# Nanobody variants against a bacterial S23 ribosomal protein

The site on the bacterial S23 ribosomal protein posed a mixed chemical problem. Its helices and loops placed acidic and basic side chains beside hydrophobic ones, so a binder had to cover nonpolar surface without leaving buried polar groups unpaired.

Target sequence: MADYKNLKVWQGAHKLTLAIYKTTSKFPHEERFALTSQLRRAASSILTNIAEGSGQLTDSNYARYLAIARGSVLEVSYLLILSKDLGYISIKDYNKLEQLNTEVTKMLHKFINKLRSN

Starting nanobody: EVQLVESGGGVVQPGRSLRLSCAASGFTISGYVMHWVRQAPGKGLEWIGNIYYSGSTNYNPSLKSLVTISRDDSTNTLYLQMNSLRAEDTAIYYCARRNIDPELDLSIGISWGKGTLVTVSS

Co-folded model of the target and the binder:
């Protein structure tokens, strides 16, 4: 199977993305092209950039894609806060999603540092 | 053990075509992004292109009209088709794969083949 699926960071981002799709399916219909769309796009961007980065030949290019993924993780964090404050997700569900997002953030940080210290 | 063995190089006349092969063992080639890279005498490495697990290809813009990368999953072999060869295409040609460490604690590097020499000469 594809080599990036063996990466812990990709598996974590995949789990997060699935959870975001499930959670946002319950958002009000008027958010379909706004918050629902934005949150799903930011989550899936994490996955695509990890996969694209794993296909890069140089460590420098790999790290650039992972830095884009890290930016998307930050966007997810913001949009989750907004979704909680608007009452679209419970504090319990927010905490679960933010924990998953934090785990991805930590793994991306370690991976980027490893690639750049070579 | 990951092994990559290039073949098909040799001396060819300008204007001719040549197909290089890269036989892979120790892994399934369709599960990885595979690259072709070349190094002309006294020059640095020049990326030629890659092929993704989906079969999608990307090429160095300066070479895109001259080369085609393909893969035969049944023989676990990567190919580089080169057309309208010129003297400046004289180089050692390598296939390569990025190594992925799922645990992120091991060294991350690139597996290279030994290379196959292509000499374009009258």
């Amino acid at each position: 199977m594809a080599d990036y699926k063996n990466l812990k960071v990709w598996q974590g981002a995949h789990k997060l993305t699935l959870a975001i799709y499930k959670t946002t399916s319950k958002f009000p219909h008027e958010e379909r092209f706004a918050l629902t769309s934005q949150l799903r796009r930011a989550a899936s961007s994490i996955l695509t950039n990890i996969a694209e980065g794993s296909g890069q030949l140089t460590d420098s290019n790999y790290a650039r894609y992972l830095a884009i993924a890290r930016g998307s993780v930050l966007e997810v964090s913001y949009l989750l806060i907004l979704s909680k404050d608007l009452g679209y997700i419970s504090i319990k569900d927010y905490n679960k999603l933010e924990q998953l997002n934090t785990e991805v953030t930590k793994m991306l940080h370690k991976f980027i540092n490893k690639l750049r210290s070579n | 053990e990951v092994q990559l063995v290039e073949s098909g190089g040799g001396v060819v006349q300008p204007g001719r075509s040549l197909r290089l092969s890269c036989a892979a063992s120790g892994f399934t080639i369709s599960g990885y992004v595979m690259h072709w890279v070349r190094q002309a005498p006294g020059k640095g490495l020049e990326w030629i292109g890659n092929i993704y697990y989906s079969g999608s290809t990307n090429y160095n813009p300066s070479l895109k009209s001259l080369v085609t990368i393909s893969r035969d999953d049944s023989t676990n072999t990567l190919y580089l088709q080169m057309n309208s060869l010129r003297a400046e295409d004289t180089a050692i040609y390598y296939c390569a794969r990025r190594n992925i460490d799922p645990e992120l604690d091991l060294s991350i590097g690139i597996s290279w083949g030994k290379g196959t020499l292509v000499t374009v000469s009258s």

All structures and binding outcomes were computed, with no experimental support. Numbering runs sequentially along each chain, not by an antibody scheme, and every replacement was in the nanobody.

## CDR1 and the flanks of CDR3

Trial 1 assessed H35E with I108V, and predicted binding was weaker than that of the starting design. His35 had hydrogen-bonded to the backbone of target Gly55 and rested against target Leu57, while Ile108 had met target Phe111. The variant could not be placed reliably, and neither replacement could be blamed alone.

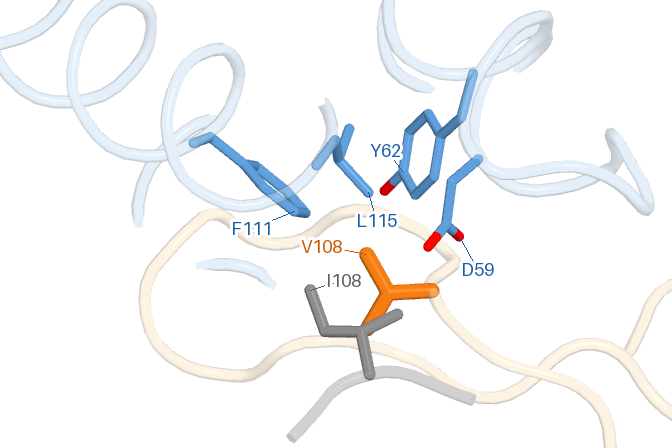
I108V laid onto the earlier pose, with the old side chain gray, the new one orange, and target Asp59, Tyr62, Phe111 and Leu115 blue. In every panel, a dashed line is a polar contact in that particular model; the discussion ignores those that don't recur across predictions.

For A96Q in trial 2, the computed verdict was unfavorable. Ala96 had only grazed target Leu57. No dependable binding geometry emerged, but there may have been too little room for the longer, polar glutamine.

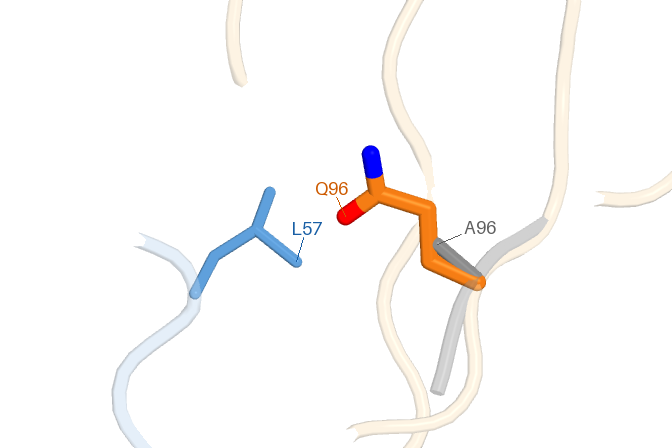
A96Q laid onto the earlier pose, beside target Leu57.

## CDR2 and CDR3 against the helices

After Y52W and L106E in trial 3, predicted binding improved. Tyr52 had skimmed the target, whereas Trp52 lay against its Ala51, Glu52 and Gly55. Leu106 had hardly reached target Lys114, whereas Glu106 formed a salt bridge with it. Nanobody Asp105 also gained a hydrogen bond to the backbone of target Lys8. The broader ring, the complementary charge or both may have helped, and the pair was carried forward.

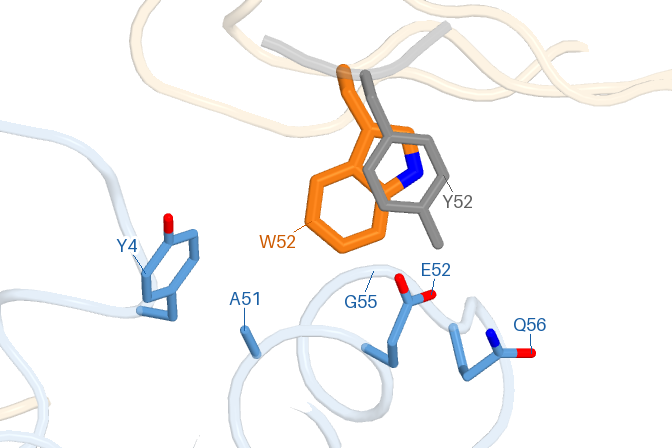
Y52W with target Tyr4, Ala51, Glu52, Gly55 and Gln56.

## Around the target's Gln56–Thr58 loop

Trial 4, I110F, amounted to a large predicted setback against the best design so far. Ile110 had made hydrophobic contact with target Leu57, and the variant had no credible placement. Since phenylalanine is also hydrophobic, size or shape was the likelier problem.

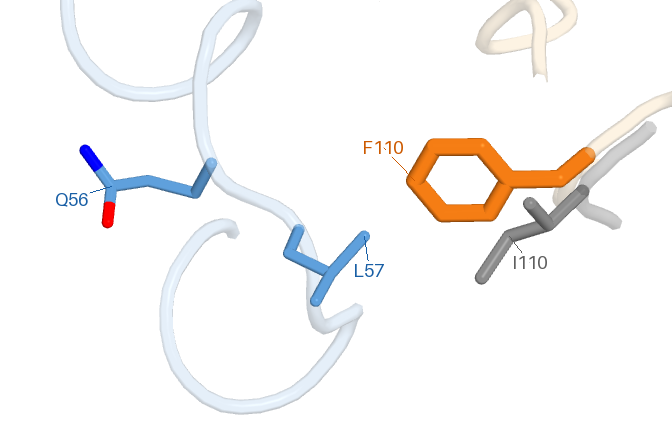
I110F with target Gln56 and Leu57.

Trial 5 introduced R98M and D105Q, and modelled affinity worsened sharply. Arg98 had hydrogen-bonded to the target backbone at Gln56, Leu57 and Thr58 and formed a salt bridge with target Asp59. Asp105 had bonded to the backbone of target Lys8 and Val9. No reliable complex was obtained. Methionine lacks arginine's charge and hydrogen-bond donors, although the loss of aspartate could also have mattered.

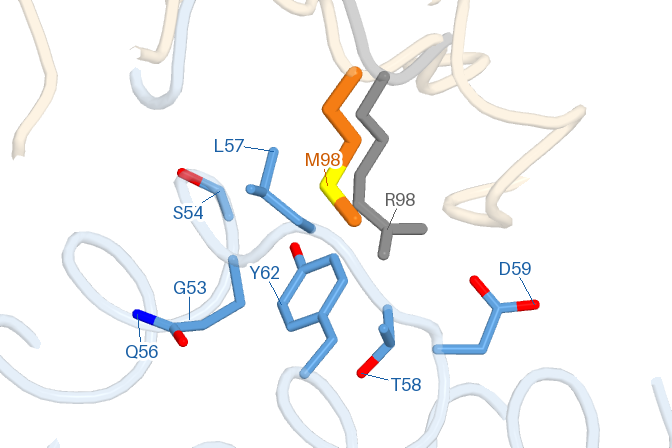
R98M with target Gln56, Leu57, Thr58, Asp59 and Tyr62.

The variant in trial 6 combined Y53L with R98M and was predicted to bind far more weakly than the best design so far. Tyr53 had covered target Ala2, Asp3 and Tyr4, and removing its ring along with the arginine left the binding orientation uncertain. The shared R98M pointed to a role for Arg98 without isolating it.

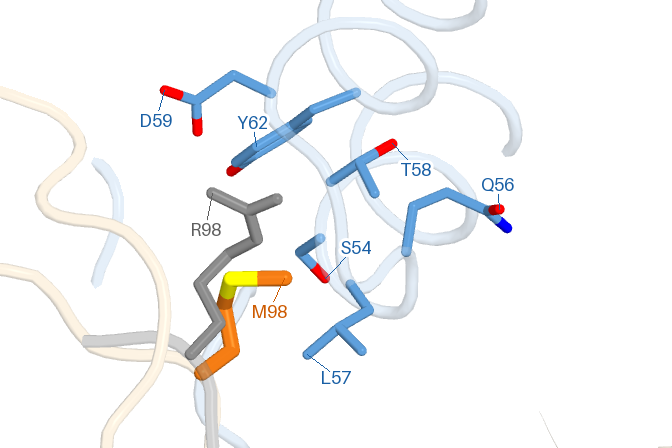
R98M laid onto the earlier pose, near target Gln56, Leu57, Thr58 and Asp59.

For G31I and V33Y in trial 7, the prediction was strongly unfavorable. Gly31 had made a backbone-to-backbone hydrogen bond with target Asp3, and Val33 had sat against target Gly55. Added bulk may have obstructed these close approaches, though there was no trustworthy complex to confirm it.

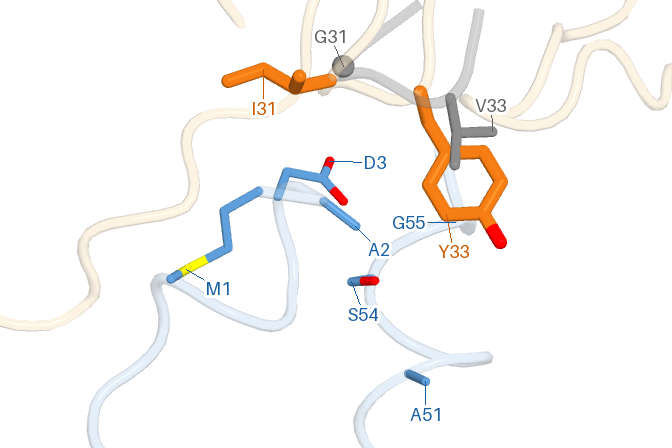
V33Y and G31I with target Ala2, Asp3, Ser54 and Gly55.

Following N50H and L104K in trial 8, computed binding improved. His50 kept the hydrogen bond that asparagine had made to the backbone of target Gly55 and added packing there. Lys104, like the leucine before it, bonded to target Lys114 through its own backbone. Elsewhere, nanobody Trp47 gained contact with target Leu57, and nanobody Pro102 with target Leu7. Closer packing was a plausible cause, but the replacements were not separated, and both were kept.

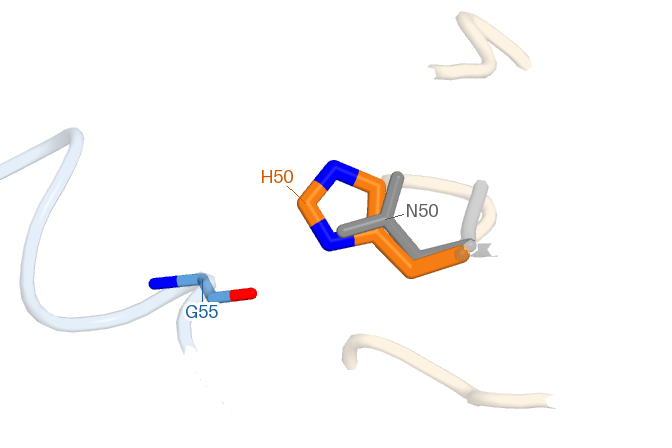
N50H beside target Gly55.

## CDR3 between the target's terminal regions

Trial 9, D105P, was a large setback in the prediction. Asp105 had hydrogen-bonded to the backbone of target Lys8 and Val9 and nestled against them and target Phe111. Proline merely brushed target Lys8 and Phe111. Nanobody Lys104 and Ser107 also lost hydrogen bonds, and new contacts from nanobody Gly31 and Ile100 did not compensate. Proline cannot reproduce the carboxylate's bonds, and its ring may have reshaped the loop.

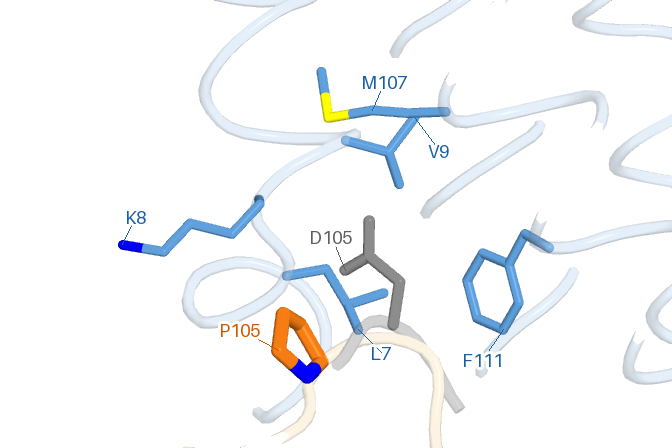
D105P with target Leu7, Lys8, Val9 and Phe111.

Trial 10 introduced P102Y, and predicted affinity improved. Tyr102 retained proline's contacts with target Asn6 and Leu7, reached target Ala2 and hydrogen-bonded to the backbone of target Asp3. This extra reach apparently outweighed losses elsewhere, including the bond from nanobody Lys104 to target Lys114. The replacement was carried forward.

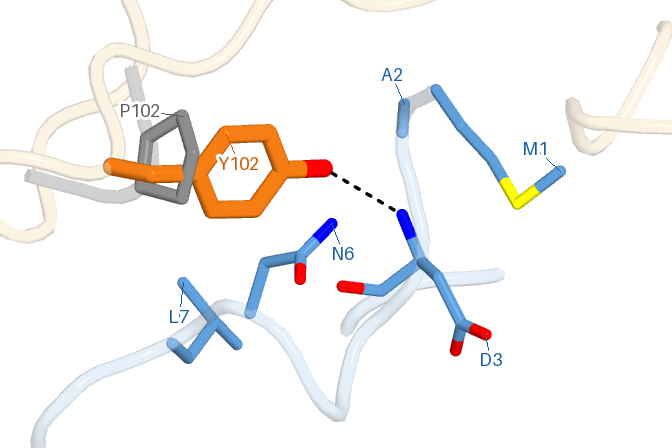
P102Y with target Ala2, Asp3, Asn6 and Leu7.

The E106W variant of trial 11 showed weaker computed binding than the best design so far. Both side chains leaned on target Lys114, and Glu106 no longer showed its salt bridge, so the contacts did not explain the difference. A negative charge near the lysine may still have been useful.

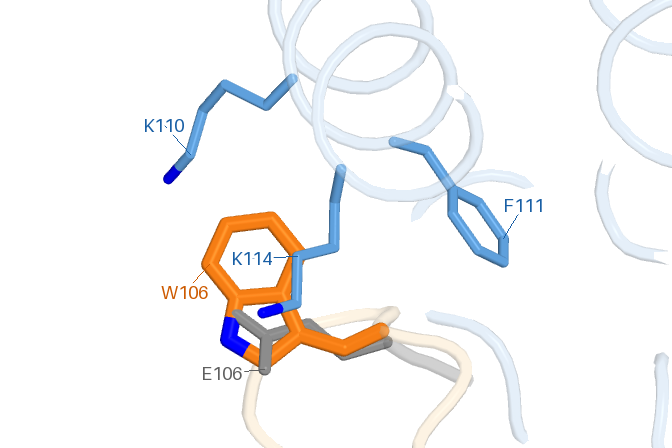
E106W with target Lys110, Phe111 and Lys114.

## The surface facing target Leu57

For Y32W with H35V in trial 12, the modelled verdict was strongly unfavorable. Tyr32 had contacted target Ala2, and His35 had lain against target Gln56 and Leu57. The variant found no convincing orientation, leaving crowding by tryptophan and a gap at valine as possible causes.

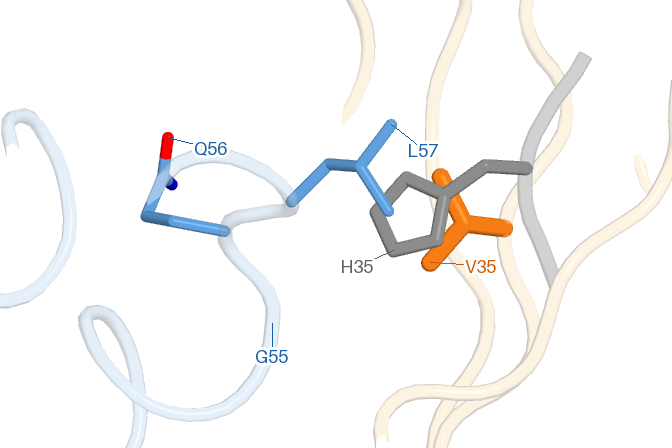
H35V with target Gly55, Gln56 and Leu57.

After R98S and I110K in trial 13, expected binding fell steeply. No reliable placement emerged. Serine was probably too short to replace arginine's bonds to the target loop and had no charge to pair with target Asp59. Lysine, meanwhile, put a charge where Ile110 had met the nonpolar target Leu57.

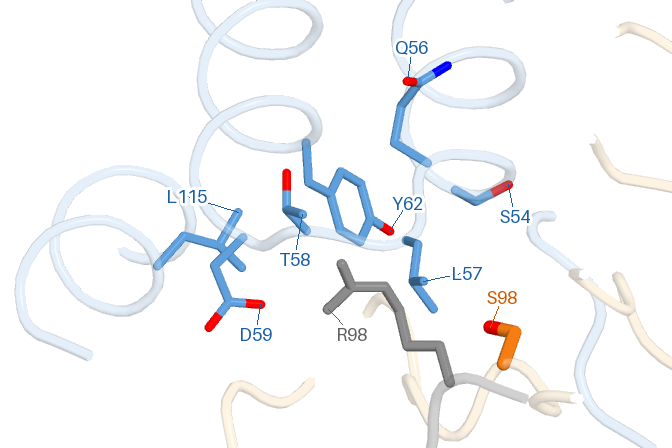
R98S laid onto the earlier pose, near target Gln56, Leu57, Thr58 and Asp59.

## CDR2 and CDR3 across the wider site

Trial 14, W52Y with Y102S, was a major predicted setback. Tyr52 kept contact with target Gly55 but lost target Tyr4 and Glu52. Ser102 still met target Asn6 and Leu7, but gave up target Ala2 and the bond to target Asp3. Gains elsewhere, including a salt bridge from nanobody Glu103 to target Lys8, apparently could not offset the smaller aromatic surface.

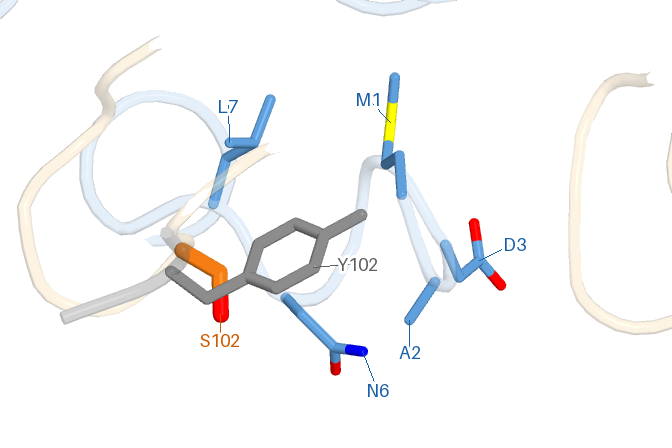
Y102S with target Ala2, Asp3, Asn6 and Leu7.

Trial 15 brought in H35L and D105I, and computed affinity worsened greatly. His35 had adjoined target Gln56 and Leu57, and Asp105 had bonded to the backbone of target Lys8 and Val9, which an isoleucine side chain cannot do. The complex was too uncertain to interpret, and either replacement could have contributed.

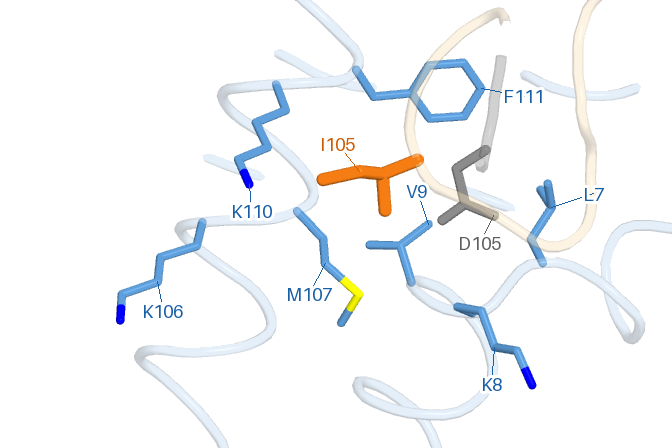
D105I with target Leu7, Lys8, Val9 and Phe111.

Trial 16 assessed S107Y, whose predicted binding was far weaker than that of the best design so far. Ser107 had hydrogen-bonded to target Asp59. Tyrosine exchanged that bond for packing against target Asp59, Leu115 and Asn118, while nanobody Tyr32 and Tyr102 lost touch with target Ala2. The bulky ring may have shifted the nanobody.

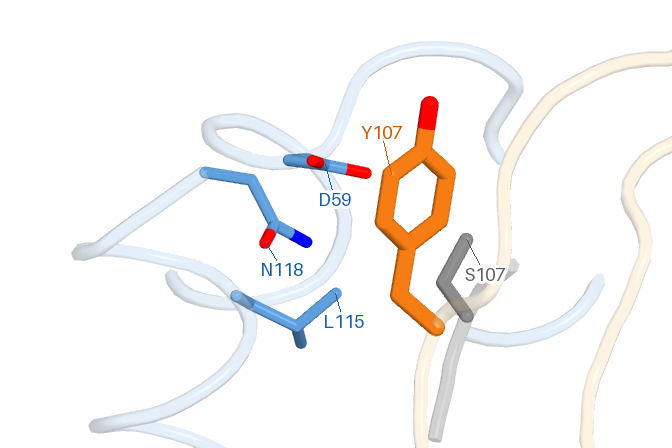
S107Y with target Asp59, Leu115 and Asn118.

For Y102Q and E106F in trial 17, the prediction was unfavorable. Gln102 bonded to the target backbone at Asn6 and Lys8 instead of Asp3, and Phe106 spread beyond target Lys114 to target Lys110 and Phe111. Nanobody Ile108 also gained contacts. However, packing against target Ala2 was lost, as was the bond from nanobody Asp105 to target Lys8, and these losses may have outweighed the gains.

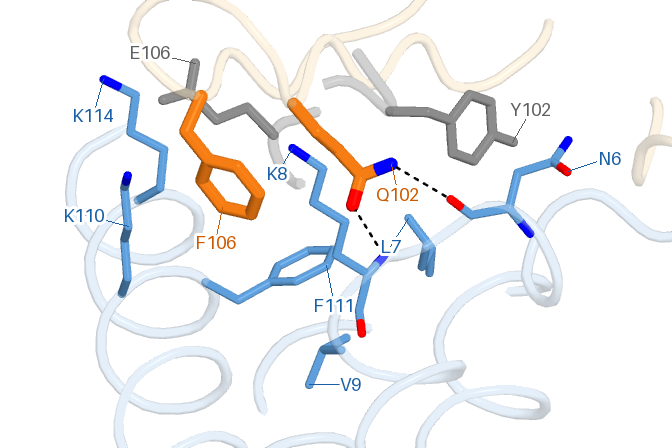
Y102Q and E106F with target Asn6, Leu7, Lys8, Lys110, Phe111 and Lys114.

## The interface as a whole

The best design overall carried N50H, Y52W, P102Y, L104K and L106E. It was predicted to bind far better than the start, with moderate confidence in the modelled interface.

Final nanobody: EVQLVESGGGVVQPGRSLRLSCAASGFTISGYVMHWVRQAPGKGLEWIGHIWYSGSTNYNPSLKSLVTISRDDSTNTLYLQMNSLRAEDTAIYYCARRNIDYEKDESIGISWGKGTLVTVSS

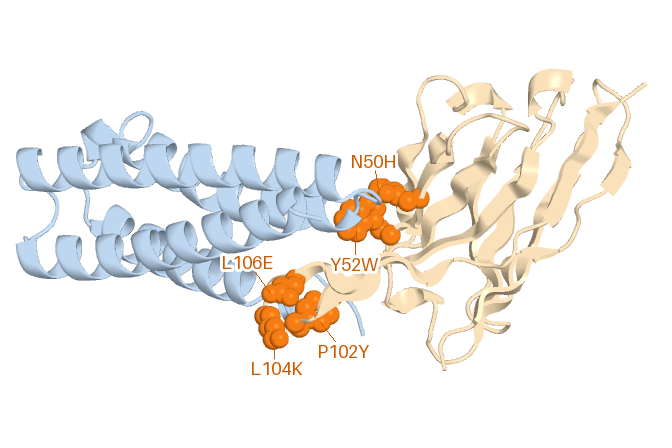
The final complex, with the target pale blue, the nanobody pale orange and side chains that differ from the start as orange spheres.

The predictions favored polar side chains matched to the target's exposed backbone: nanobody Arg98 at the Gln56–Thr58 loop, His50 at target Gly55, and Asp105 at target Lys8 and Val9. Target Asp59 was best served by the charge of Arg98 and the small hydroxyl side chain of Ser107.

They also favored large aromatics near the target's N-terminus, at nanobody positions 52, 53 and 102, with only Tyr102 supported by a single replacement. Isoleucine suited position 110 against target Leu57, and glutamate suited position 106 near target Lys114.

The changes to avoid were added bulk at nanobody positions 96, 107 and 110, proline at 105 and tryptophan at 106. Paired replacements further argued against enlarging nanobody Gly31 and Val33 or giving up His35 or Arg98.